# Changing a minibinder against a Bacteroidota cytochrome c

The starting design is a 74-residue minibinder that lays two helices against its target, a cytochrome c from Bacteroidota.

Target sequence: MARGKEVYEMNCVVCHLGQGEGLEGVNPPLAGSDYLMKNPEKAARAIKFGQRGEIVVNGVTYNSYMAELGLYDDEIADVMNYIMNSWGNKADTLITEEWVAGIEKE

Starting design: HPLTKAEKAEKRRLKRKELFPKIKGLVDATIGLTLYVIKLGGNSPEVQFLKKVIVFLQNIVQEKLVKINALAQQ

Early in the binder's first helix, K5, R12, R13 and R16 pair with the target's acidic E97, D74, E6 and E75. Farther along, mostly nonpolar side chains cover target M10, V13, V14, L17 and L23. The second helix crosses the target's loops around N27 and from Y65 to L69, and the binder's tail reaches target Y72.

All structures and outcomes here come from a structure prediction model's assessment of the interface, and none is measured. Each mutant changes the binder and is compared with the parent, the best design up to that point.

## R13H/K51Q

Binder R13 forms a salt bridge with target E6, while binder K51 lies against target L23 and V26 and hydrogen-bonds to the E24 backbone. Is the target predicted to be held more firmly with R13H/K51Q?

No, about as firmly, so the parent stays. H13 hydrogen-bonds to target E6 and touches R3, and Q51 keeps only target V26. Binder K17 picks up a salt bridge to target E6, which may offset the one lost.

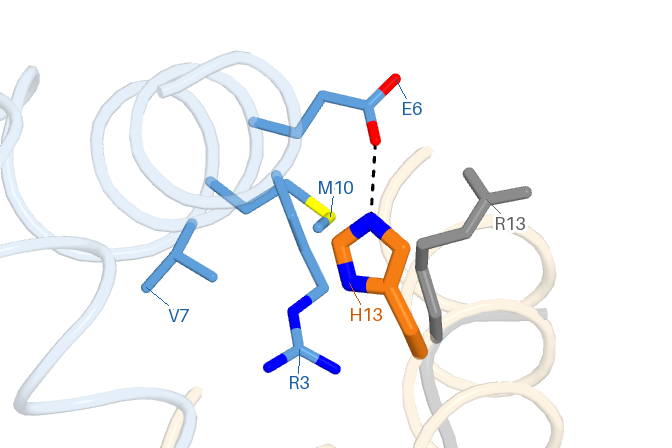
R13H near target R3, E6, V7 and M10, with the old side chain gray, the new one orange and the target's residues blue. Each close-up shows one of several predicted models, with close polar atoms joined by dashes; a bond that most other predictions lack is treated as absent in the text.

## N59K

Binder N59, in the second helix, only grazes target Y65. Does N59K compromise predicted binding?

No, it matches the parent, which is kept. The lysine finds no lasting partner, suggesting a position on the fringe of the interface. Binder Q62 trades its hydrogen bond to the target's Y65 backbone for contact with L69, at no apparent net cost.

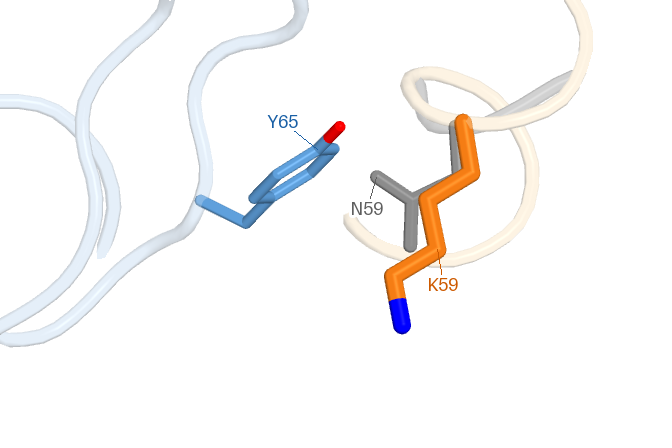
N59K beside target Y65.

## K17I/Q74N

Binder K17 rests on target E6 and M10, and Q74, the binder's last residue, has no stable contact. What is the expected affinity change for K17I/Q74N?

An increase, and this mutant becomes the parent. I17 touches only target M10, and N74 brushes target Y72. A nonpolar isoleucine plausibly suits the methionine better than lysine does, but the gain cannot be assigned to either change alone.

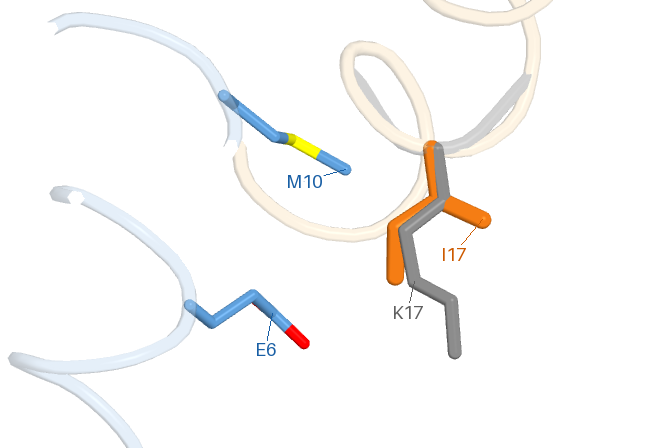
K17I beside target E6 and M10.

## I31F/V66M

Binder I31 sits on the target's nonpolar V13, V14 and L17, and binder V66 meets target L69. Does I31F/V66M weaken binding in the model?

Yes, greatly, and it is dropped. F31 retains target L17 but loses both valines, while M66 still meets target L69. A rigid ring may fit this patch poorly, though the methionine could share the blame.

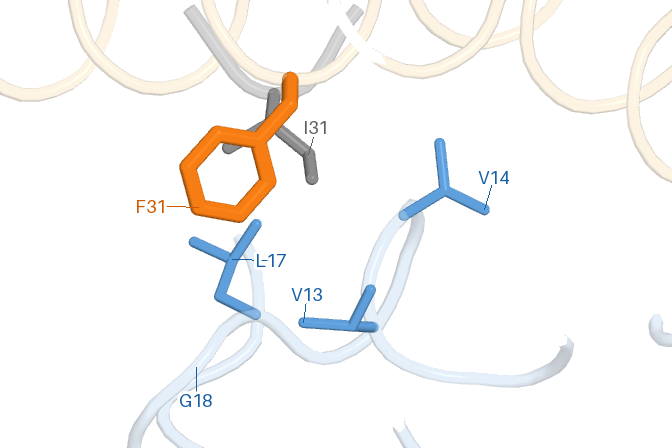
I31F among target V13, V14, L17 and G18.

## K67E/Q73R

Binder K67 has no regular partner on the target, and Q73, in the binder's tail, leans on target Y72. Is the predicted hold on the target firmer with K67E/Q73R?

Yes, firmer, and both changes pass into the new parent. E67 also stays clear of the target. R73 keeps the contact with target Y72, and binder N74 gains a backbone hydrogen bond to that tyrosine. The tail may be better seated, although neither change is tested alone.

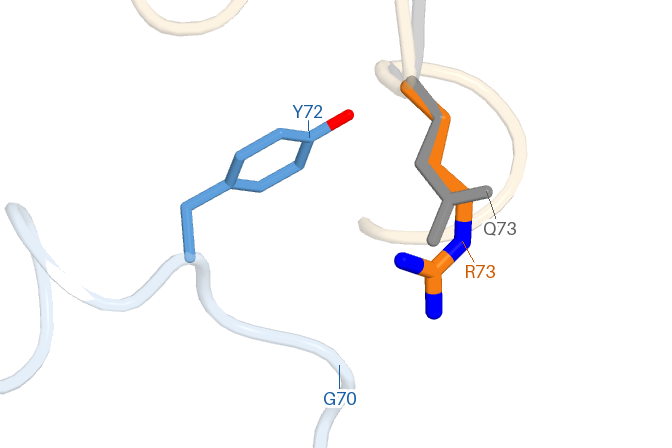
Q73R near target G70 and Y72.

## D28E/I31M

Binder D28 makes no sustained contact, while I31 covers target V13, V14 and L17. Does D28E/I31M compromise modelled binding?

No, it is level with the parent, which stays. E28 remains out of contact, and M31 reaches all three of the isoleucine's partners. A flexible nonpolar chain seems able to follow this surface where the phenylalanine ring does not.

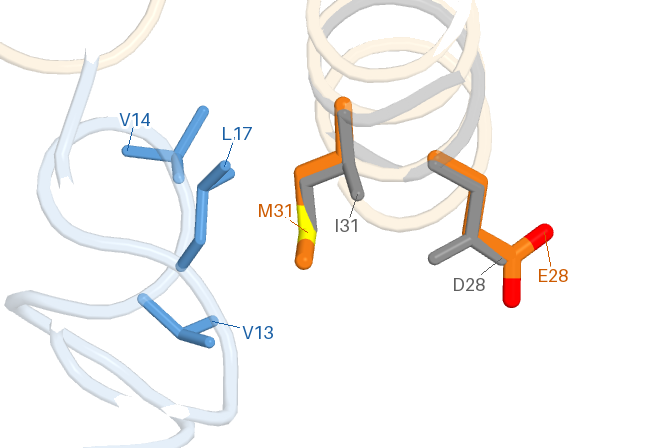
I31M and D28E, with target V13, V14 and L17.

## R12E/R13L

Binder R12 lies against target Y72 and forms salt bridges with D74 and E75, while binder R13 pairs with target E6. What affinity change is expected for R12E/R13L?

A large decrease, so the parent is kept. All three salt bridges vanish, as does the tail's backbone bond to target Y72. E12 touches and hydrogen-bonds to that tyrosine, and L13 only skims target E6 and M10. Placing a negative charge beside two acidic residues is a likely cause, perhaps compounded by leucine's inability to hydrogen-bond as the earlier histidine does.

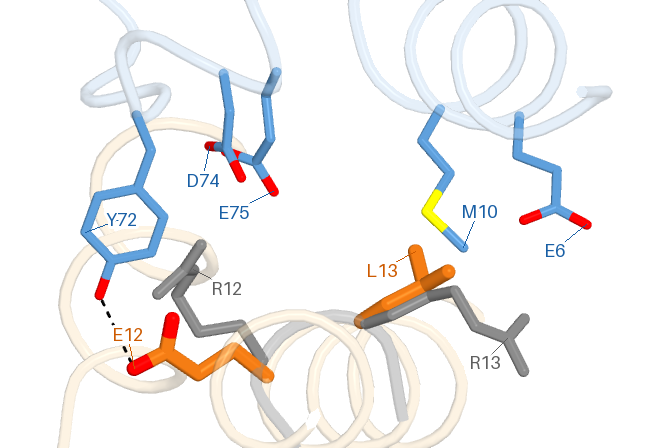
R12E and R13L, with target E6, M10, Y72, D74 and E75.

## N59A

The parent still has N59, in marginal contact with target Y65. Does N59A weaken predicted binding?

No, it looks unaffected, and the parent stands. Alanine makes no lasting contact. With both a long charged side chain and a tiny one tolerated, this position probably contributes little.

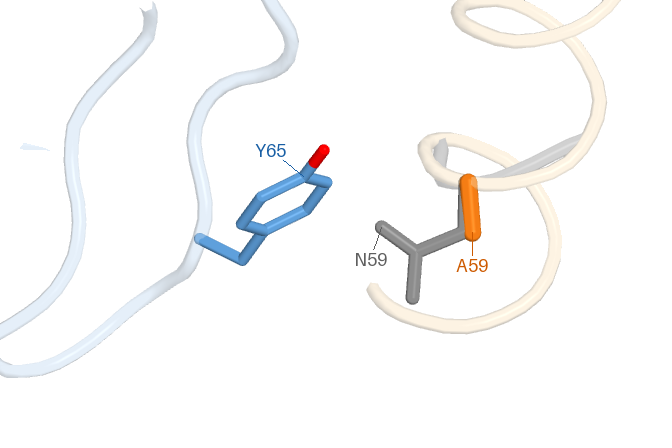
N59A beside target Y65.

## N59Q/L65K

Binder N59 is at the edge of target Y65, and binder L65 presses against target N11. Is the target expected to be bound more firmly with N59Q/L65K?

No, far less firmly, and the mutant is discarded. Q59 has no stable contact. K65 still touches target N11 and adds a hydrogen bond to the M10 backbone, but binder Q62 and N74 lose their bonds to target Y65 and Y72, respectively. Given the tolerance at position 59, the lysine is the likelier cause, perhaps because partly burying a charge costs more than one hydrogen bond repays.

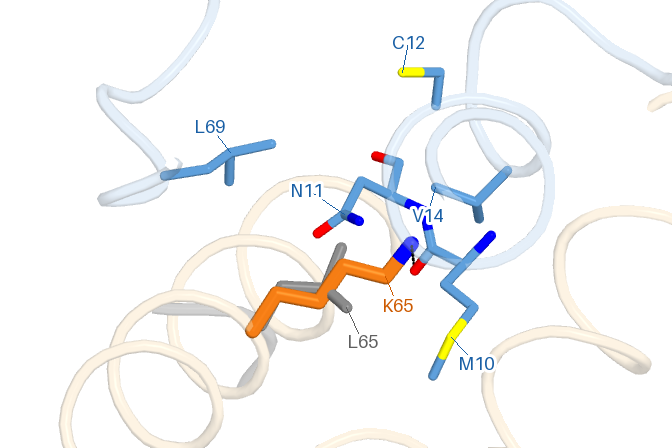
L65K among target M10, N11, C12, V14 and L69.

## L35V/R73D

Binder L35 lightly touches target L17 and E21, and binder R73 rests on target Y72. Does L35V/R73D compromise predicted binding?

Yes, severely, so the parent remains. V35 loses touch with the target. D73 contacts and hydrogen-bonds to target Y72, while binder R12 gives up its salt bridge to target D74 and bonds to the G70 backbone. Aspartate may be unwelcome near the target's acidic patch, or valine may destabilize the first helix; this mutant cannot separate the two.

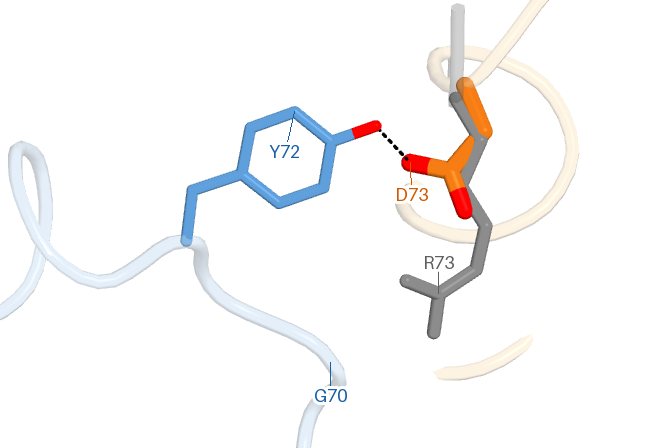
R73D near target G70 and Y72.

## I38Q

Binder I38, late in the first helix, lies on target L23. What is the expected affinity change for I38Q?

None to speak of, and the parent is retained. Glutamine exchanges that nonpolar contact for a hydrogen bond to the target's G22 backbone. At this end of the interface, the two seem to be of similar value.

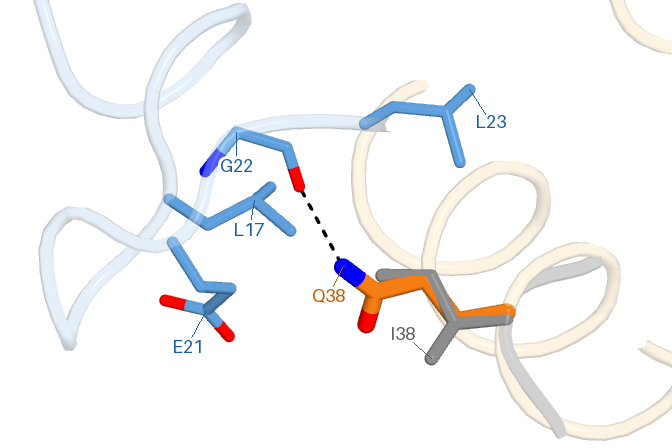
I38Q near target L17, E21, G22 and L23.

## F20L/V66Q

Binder F20 covers target M10, and binder V66 sits against target L69. Does F20L/V66Q weaken computed binding?

Yes, by a wide margin, and it is set aside. Both contacts survive, and Q66 adds a hydrogen bond to the target's E68 backbone, although binder Q62 and N74 lose their bonds to target Y65 and Y72. Leucine may cover the methionine less fully, or position 66 may prefer a short side chain, which would also fit the earlier mutant containing V66M.

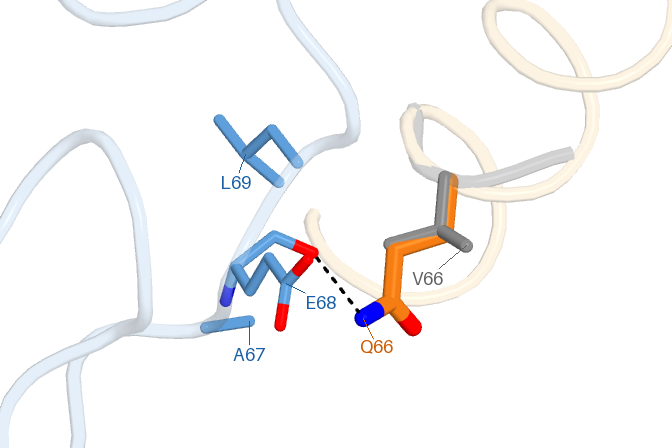
V66Q beside target A67, E68 and L69.

## Q58Y

Binder Q58, midway along the second helix, touches target C15 and hydrogen-bonds to N27. Does Q58Y give a firmer predicted grip than the parent's?

No, a much weaker one, so glutamine stays. Tyrosine keeps both interactions and adds packing against target V26 and N27, so the contacts do not explain the loss. The ring may simply be too bulky here.

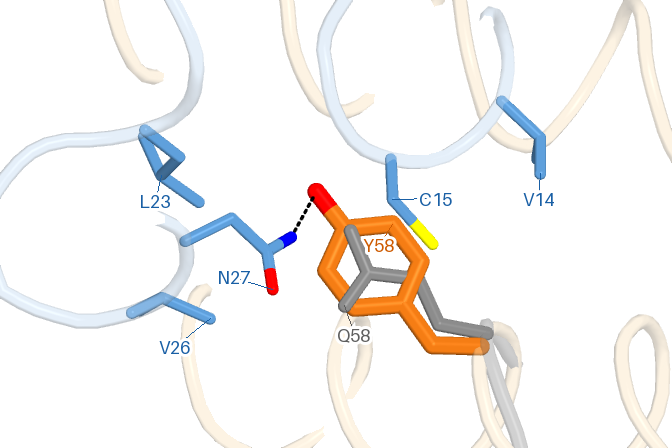
Q58Y among target V14, C15, L23, V26 and N27.

## R16Q

Binder R16 forms a salt bridge with target E75. Does R16Q compromise predicted binding?

No, it is an improvement, and the mutant becomes the parent. Q16 hydrogen-bonds to both target R3 and E75. Binder R12 gives up target D74 but gains packing on E75 and a bond to the G70 backbone, and binder R13 now touches target R3. Binder Q62 loses its bond to target Y65.

A neutral amide can both donate and accept hydrogen bonds, so it probably suits a site between opposite charges, where arginine would be repelled by one of them.

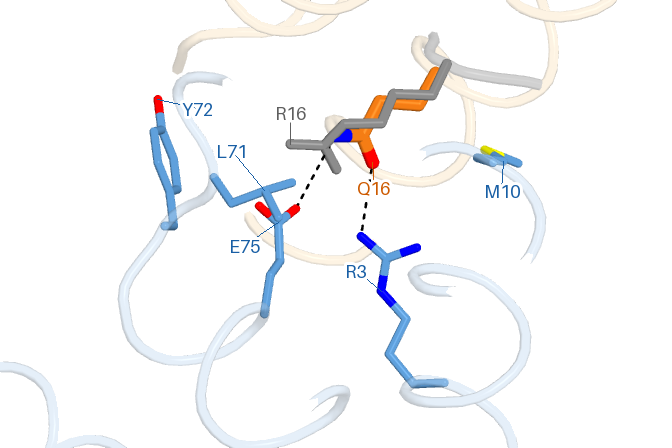
R16Q among target R3, M10, L71, Y72 and E75.

## Q16R/N74Q

Binder Q16 links target R3 and E75, and binder N74 makes a backbone hydrogen bond to target Y72. What affinity change is expected for Q16R/N74Q?

A large decrease, leaving the parent in place. R16 restores the salt bridge to target E75 but loses R3, and the neighboring binder arginines return to their earlier contacts. Q74 has no lasting hold on the target. The drop looks larger than the gain from R16Q, which suggests that losing asparagine from the tail also matters.

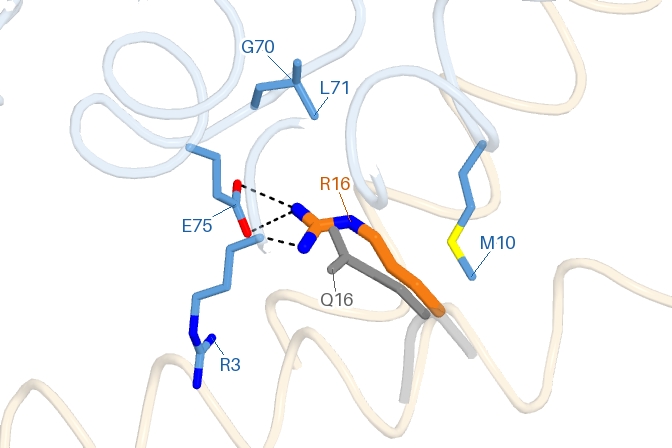
Q16R among target R3, M10, G70, L71 and E75.

## L65N

Binder L65 is seated against target N11. Does L65N weaken predicted binding?

Yes, sharply, and the leucine is kept. N65 makes only glancing contact with target M10, N11 and L69. Elsewhere, binder Q16 loses target R3, I17 loses M10 and Q62 loses L69. Together with the lysine mutant, this suggests that position 65 needs nonpolar bulk to seat both helices, even though its nearest partner is polar.

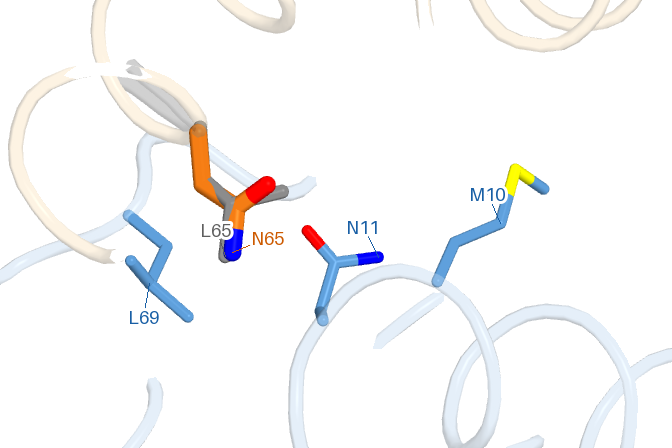
L65N near target M10, N11 and L69.

## The final design

The best design is the R16Q mutant, which carries R16Q/K17I/K67E/Q73R/Q74N relative to the start. It is predicted to bind far better than the starting design, with a confidently modelled interface.

Final sequence: HPLTKAEKAEKRRLKQIELFPKIKGLVDATIGLTLYVIKLGGNSPEVQFLKKVIVFLQNIVQEKLVEINALARN

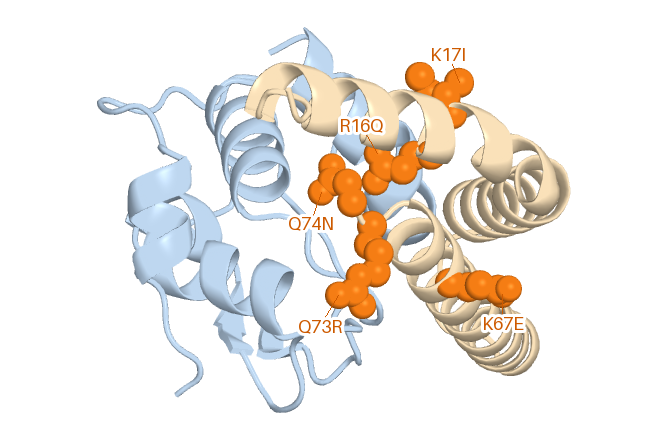
The whole final complex, with the target pale blue, the binder pale orange and the side chains that differ from the start as orange spheres.

## What this target wants

The predictions favor a nonpolar center, with binder I17 and F20 on target M10, binder V27, T30, I31 and V61 around target V14, and binder V66 on target L69. Position 31 accepts isoleucine or methionine. The clearest evidence, from single changes, supports leucine at 65, glutamine at 58 beside target C15 and N27, and glutamine at 16 between target R3 and E75.

Results from paired changes point, less certainly, to arginine at binder position 12 facing target E75, a hydrogen-bond donor at 13 facing target E6, and a tail of R73 and N74 near target Y72. Binder position 59 is permissive, and 38 takes isoleucine or glutamine.

The predictions argue against tyrosine at binder position 58 and polar side chains at 65. More tentatively, they disfavor acids at 12 and 73, a ring at 31 and longer side chains at 66. Extra contacts alone are a poor guide, since several mutants gain a hydrogen bond and are still predicted to bind much less well.